A helical surface that mixes oily side chains with charged ones poses an awkward chemical problem: a binder has to cover the nonpolar patches without stranding the neighbouring charges away from water. Our example is the phage tail protein GpE+E from Pseudomonadota, and the binder is a nanobody. All structures and changes in binding here come from computation, not from measurement.

Target: MSQTPKTVTIPLEEPILRGEQKIDQLTLRRPQAGELRGVRLAELTNGDVGAVLAVLPRISSPILTPTEAAELDPVDLAAATSEIIGFFMTKPQRQELEARKSSY

Starting nanobody: QVQLQESGGGLVQAGGSLRLSCAASGSPGYFFLMGWYRQAPGKQRELVAHSILSLSTYYADSVKGRFTISRDNAKNTVYLQMNSLKPEDTAVYYCNAAYLSGSSGFYDYWGQGTQVTVSS

Folding the sequences together gives this model.
Amino acid sequence: MSQTPKTVTIPLEEPILRGEQKIDQLTLRRPQAGELRGVRLAELTNGDVGAVLAVLPRISSPILTPTEAAELDPVDLAAATSEIIGFFMTKPQRQELEARKSSY
Amino acid sequence: QVQLQESGGGLVQAGGSLRLSCAASGSPGYFFLMGWYRQAPGKQRELVAHSILSLSTYYADSVKGRFTISRDNAKNTVYLQMNSLKPEDTAVYYCNAAYLSGSSGFYDYWGQGTQVTVSS
């Protein structure tokens, strides 16, 4: 049975430096409604960079500052955006993807 | 407006290789799904391969092991490397890209298609 995972881990192509600490991966969790406050869902689900940068600091482990999120390498931002979009896939959408494999 | 442009089709002998490319322009963001369909004369359009985000790929059984899909998300471009081509691979190949649509569907975009002809 296919389910949207509650967390995903992304290796960073360009690690984040926090003093002497080196962050080389991020774990993102599925946002709760409160973490979407102030964000338009349509923009987030279509990969709008502003929407992604607003949500990303709220759901990352380690918790990123807004400045650290805004300084992400574009490749790492694209990966994070991809995973965030995936959290919003519904059961009907998953079912349609499976149907494409047999009907198209 | 989103536009998909395929390239790389052509005539090739059986056993040969081709690489299809599809560049998306006018996209406001990152596609949830990019993929390739094909339609041979007199047949229904069929899914060949798709790539969902950075997470998963799918291949039709008829092409598995011979075709490889890849994405360059920074360029909003999807590729299909087709090796060990057979005459039955002859078809028009269509690029597809999609966003999630609300709670139950997708916003799909389609290219105009590129012809692949495999001679025996």

Residues are numbered sequentially along each chain, not by an antibody scheme. Every mutation is in the binder, and each mutant is built on the best design so far.

We begin with Leu33 to Glu, Tyr58 to Trp and Gly105 to Lys, predicted to give a far worse binder than the starting design. Leu33 grazes target Leu97 and Arg100, Tyr58 rests against target Lys101, and the Gly105 backbone hydrogen-bonds to target Gln93. The mutant cannot be placed reliably, so its contacts offer no explanation.

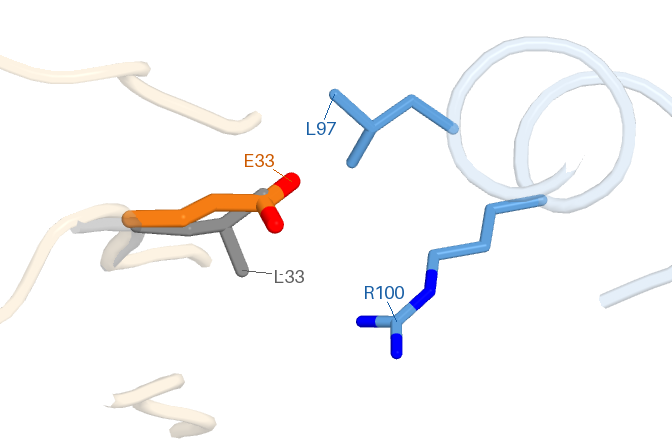
Leu33 to Glu, overlaid on the earlier pose near target Leu97 and Arg100, with the old side chain gray, the new orange and target residues blue. Here and below, any dashes link polar atoms that lie close in one sampled model; the text follows the consensus of the predictions, so the two can differ.

With Tyr99 to Gln, Gly105 to Tyr and Phe106 to Ser in place, the binder is predicted to underperform the start. Tyr99 only brushes target Asn46, but Phe106 covers target Gln93, Glu96 and Leu97. The new pose is uncertain, though serine could hardly replace that ring's surface.

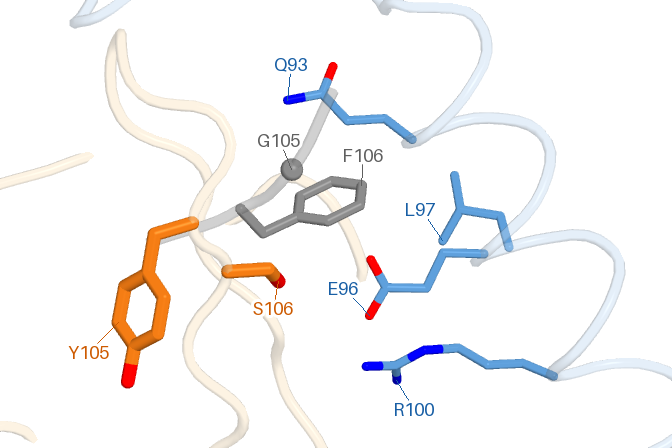
Phe106 to Ser and Gly105 to Tyr, with target Gln93, Glu96, Leu97 and Arg100.

Taken together, Leu100 to Gln, Ser101 to Trp and Gly102 to Arg may well weaken predicted binding. All three original CDR3 residues lie near target Gln93, which hydrogen-bonds to the Gly102 backbone. No dependable pose emerges to show why.

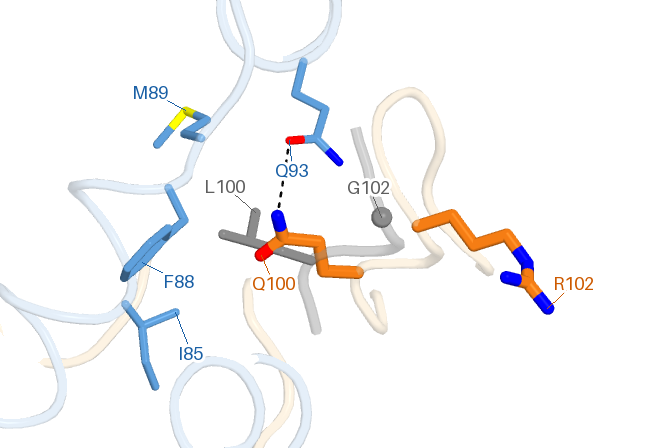
Leu100 to Gln and Gly102 to Arg, with target Ile85, Phe88, Met89 and Gln93.

Through Ser54 to Thr, Asn96 to Tyr and Leu100 to His, the modelled interaction is severely undermined. Ser54 hydrogen-bonds to target Glu83, Asn96 skirts target Arg100, and Leu100 lies by target Ile85 and Phe88. Where their replacements sit is unresolved.

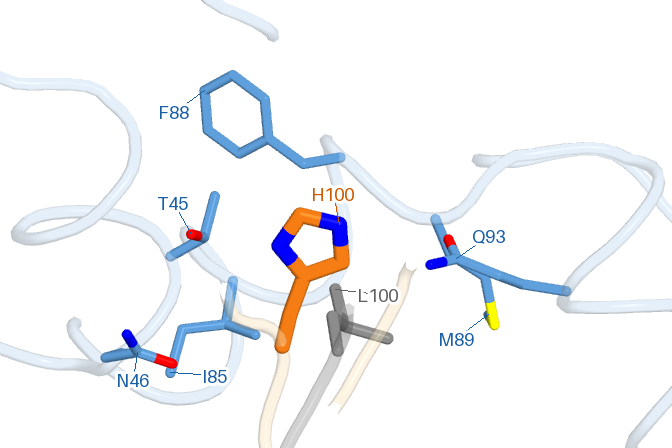
Leu100 to His, overlaid on the earlier pose near target Ile85, Phe88 and Met89.

The mutant with Tyr58 to Gly, Leu100 to Phe and Asp108 to Glu is a worse predicted binder than the start. Glycine removes the ring beside target Lys101, while glutamate lengthens the salt-bridge partner of target Arg100. Either might matter, but the pose is too uncertain to tell.

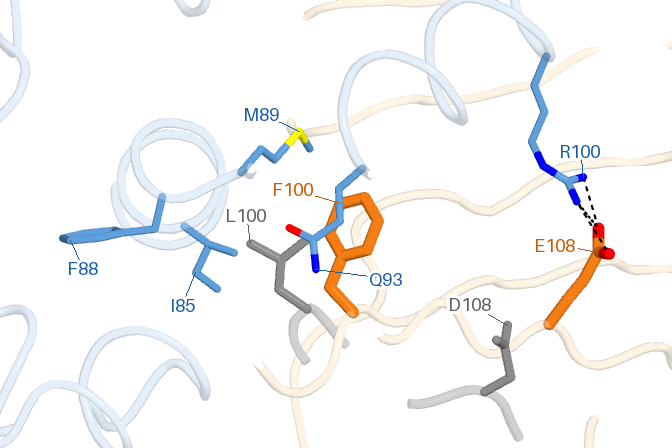
Leu100 to Phe and Asp108 to Glu, with target Ile85, Phe88, Met89 and Arg100.

With Leu33 to Thr and Phe106 to Tyr, the binder falls far short of the start in the prediction. Both add a hydroxyl near target Leu97. Burying unpartnered polar groups is costly, although without a trustworthy pose this remains conjecture.

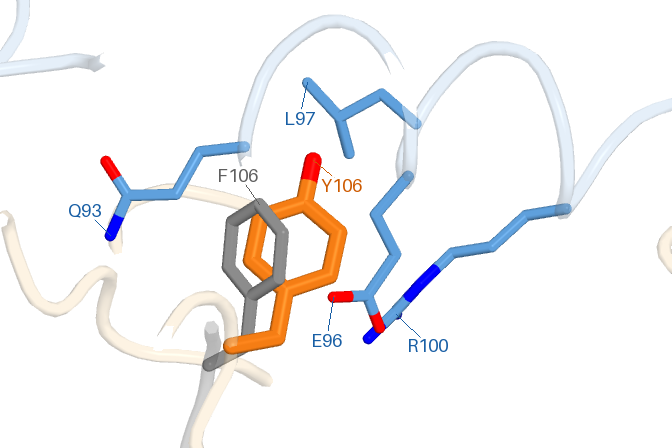
Phe106 to Tyr, overlaid on the earlier pose near target Gln93, Glu96, Leu97 and Arg100.

Phe32 to Leu, Tyr99 to Lys and Ser101 to Asp together may well tighten predicted binding. Leu32 keeps target Ile85 and Met89 but gives up Leu97, Lys99 finds no steady partner, and Asp101, like serine, grazes target Gln93. The gain may lie elsewhere, as binder His50 meets target Arg100 and binder Ser54 adds contacts with target Ala79 and Glu83. This becomes the best design so far.

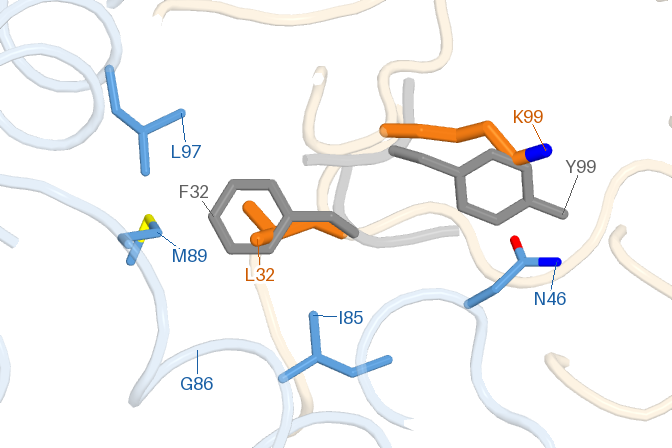
Phe32 to Leu and Tyr99 to Lys, with target Asn46, Ile85, Met89 and Leu97.

Owing to Tyr30 to Asn, Leu53 to Ser and Asp108 to Tyr, the computed interaction is greatly weakened. The mutations remove a ring lying against target Ser82 and Ile85, a leucine near target Ser82, and the charge paired with target Arg100. These are plausible costs, but the mutant's pose is unsettled.

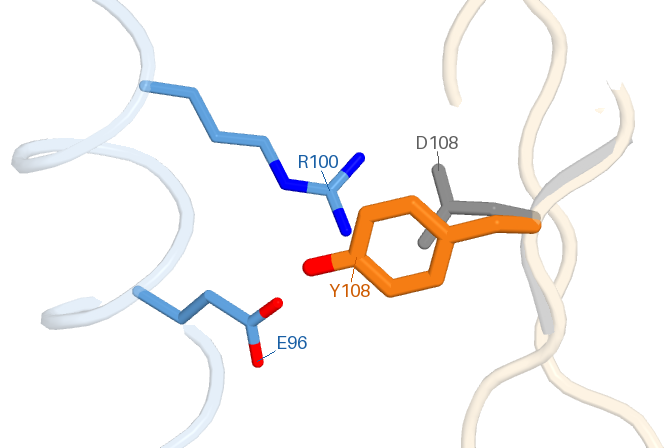
Asp108 to Tyr, overlaid on the earlier pose near target Glu96 and Arg100.

Ser54 to Asn, Asp101 to Ser and Gly102 to Leu make a better predicted binder than the best design so far. Asn54 loses serine's hydrogen bonds to target Ser82 and Glu83, while the restored Ser101 bonds through its backbone to target Gln93, as Gly102 did. Leu102 reaches target Leu41 and Thr45, and this new nonpolar contact may outweigh the losses. All three are carried forward.

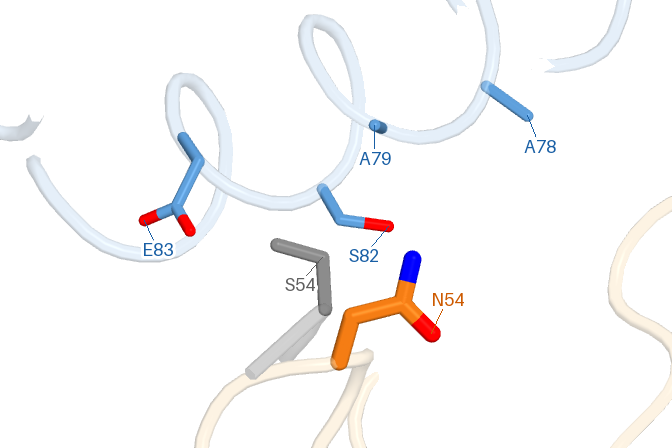
Ser54 to Asn, with target Ala78, Ala79, Ser82 and Glu83.

With Pro28 to Ile, Gly29 to Ser and Ala98 to Glu, the binder is expected to do far worse than the best design so far. Pro28 and Gly29 hardly reach target Asn46, nor Ala98 target Arg100. The pose is indeterminate, and such slight contacts explain little; perhaps the proline and glycine shape CDR1.

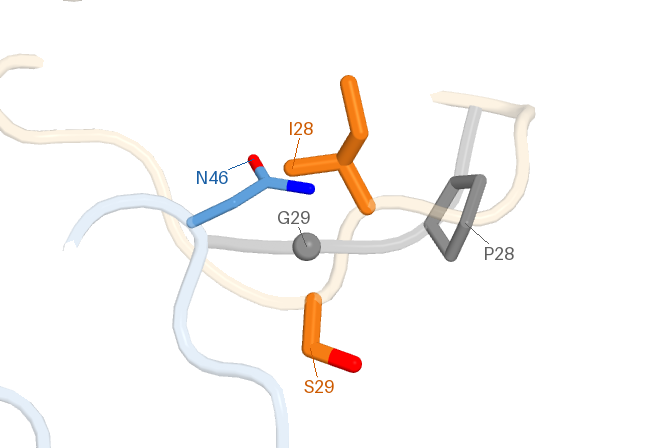
Pro28 to Ile and Gly29 to Ser, overlaid on the earlier pose near target Asn46.

As a pair, Tyr30 to Ser and Leu100 to Ser may well loosen predicted binding. Position 30 loses its packing against target Thr81 and Ile85. Position 100 trades packing against target Thr45, Phe88 and Met89 for hydrogen bonds to target Asn46 and Gln93, and the binder shifts. Those bonds apparently cannot repay the lost nonpolar surface.

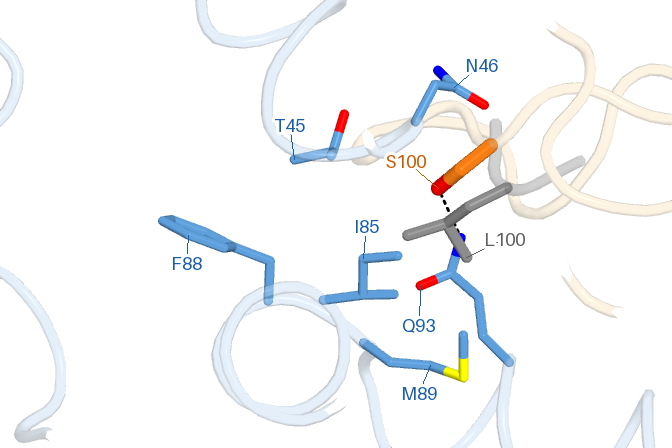
Leu100 to Ser, with target Thr45, Asn46, Phe88, Met89 and Gln93.

Through Gly29 to His, Tyr58 to Trp and Phe106 to Thr, the predicted interaction is badly undermined. His29 gains contact with target Asn46, and Trp58 still touches target Lys101 but loses the bond to its backbone. Thr106 hydrogen-bonds to target Arg100 yet uncovers target Gln93, Glu96 and Leu97, probably another poor trade.

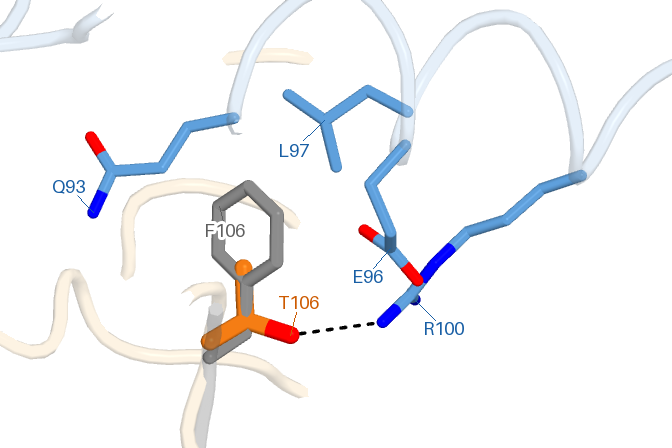
Phe106 to Thr, with target Gln93, Glu96, Leu97 and Arg100.

The mutant with Leu32 to Phe, Leu53 to Gly and Leu55 to Pro is predicted to bind about as well as the best design so far. Phe32 adds target Ile85 and Gly86 to its contact with Met89, Gly53 gives up packing against target Ser82 and Ile85, and Pro55 has no stable partner. Gains and losses may cancel, and the mutations are not kept.

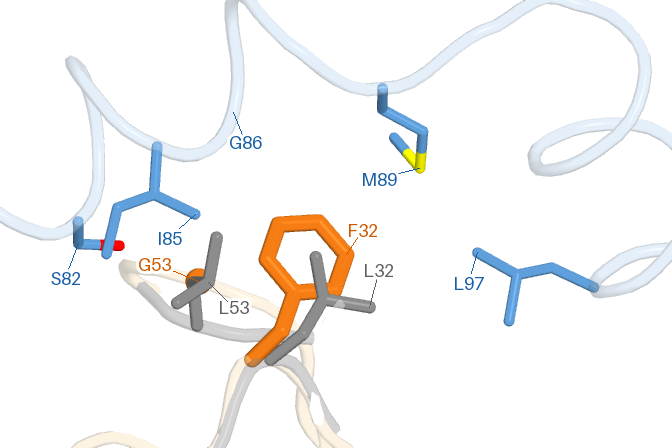
Leu32 to Phe and Leu53 to Gly, with target Ser82, Ile85, Gly86 and Met89.

With His50 to Leu and Leu55 to Gly, the binder is predicted to outperform the best design so far by a wide margin. His50 only skims target Leu97 and Lys101, whereas Leu50 settles against target Arg100 and Lys101, whose long carbon stems can suit a nonpolar partner. Gly55 drops a faint contact with target Glu83, and binder Tyr30 moves to target Gly47 and Val49. Both mutations are kept, and their contributions cannot be separated.

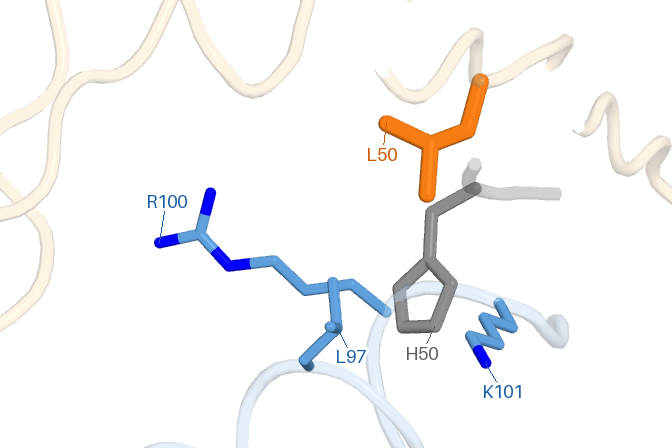
His50 to Leu, with target Leu97, Arg100 and Lys101.

Together, Leu53 to His and Leu100 to Tyr may well weaken predicted binding drastically. Tyr100 keeps leucine's contacts with target Ile85, Met89 and Gln93 and adds hydrogen bonds. However, His53 holds target Ser82 while losing Ala78 and Thr81, and binder Tyr30 leaves target Gly47, Val49 and Thr81. The cost may therefore lie around these neighbouring residues.

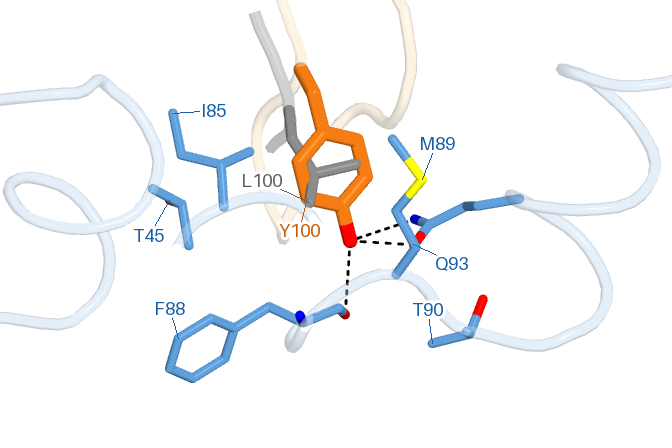
Leu100 to Tyr, with target Ile85, Phe88, Met89 and Gln93.

Under Tyr58 to Phe and Ser101 to Leu, the modelled interaction is essentially undisturbed. Phe58 lies against target Lys101 as tyrosine does, suggesting the hydroxyl is dispensable, and position 101 still only brushes target Gln93. Neither mutation is adopted.

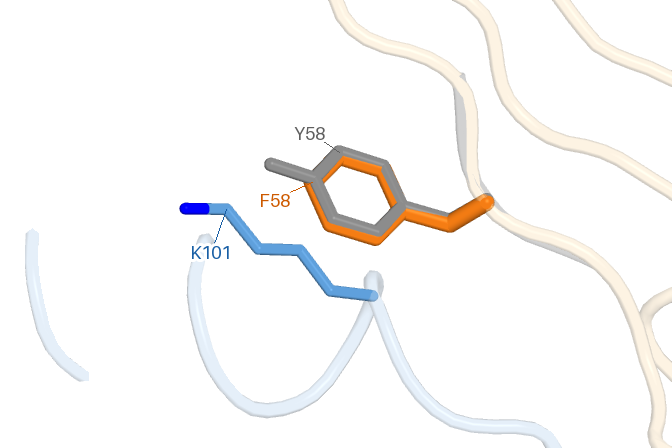
Tyr58 to Phe, with target Lys101.

The best design overall, predicted to bind far better than the start, carries Phe32 to Leu, His50 to Leu, Ser54 to Asn, Leu55 to Gly, Tyr99 to Lys and Gly102 to Leu.

Its sequence: QVQLQESGGGLVQAGGSLRLSCAASGSPGYFLLMGWYRQAPGKQRELVALSILNGSTYYADSVKGRFTISRDNAKNTVYLQMNSLKPEDTAVYYCNAAKLSLSSGFYDYWGQGTQVTVSS

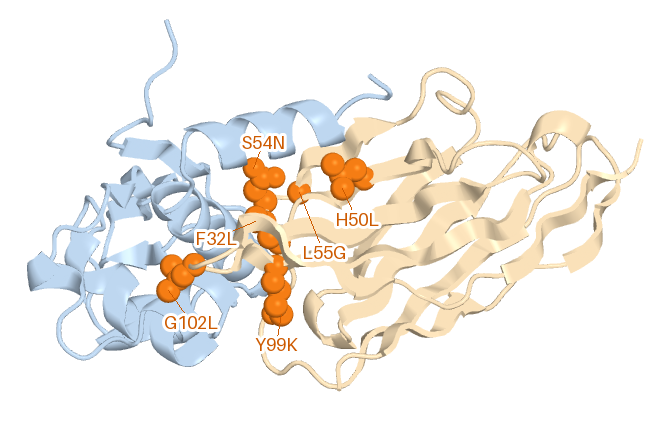
The final complex, with the target pale blue, the binder pale orange and the changed side chains as orange spheres.

What, then, does this target want? The predictions favor broad nonpolar coverage. Binder Tyr30, Leu32 and Leu53 cover the target helix from Ala78 to Ile85, Leu100 sits on target Ile85 and Met89, and Leu102 reaches target Leu41 and Thr45. Binder Leu33, Leu50 and Phe106, with Tyr or Phe at 58, cover the target stretch from Gln93 to Lys101. Polar binder residues complete the interface: Asp108 pairs with target Arg100, Lys99 bonds to target Asn46, and Asn54 to target Ser82 and Glu83.

The predictions disfavor trading nonpolar packing for hydrogen bonds, especially with small polar residues at binder positions 30, 100 and 106. Every mutant that replaces Leu33, Leu100, Phe106 or Asp108, or puts Trp at 58, fares worse. Since mutations always come in groups here, these preferences remain inferences.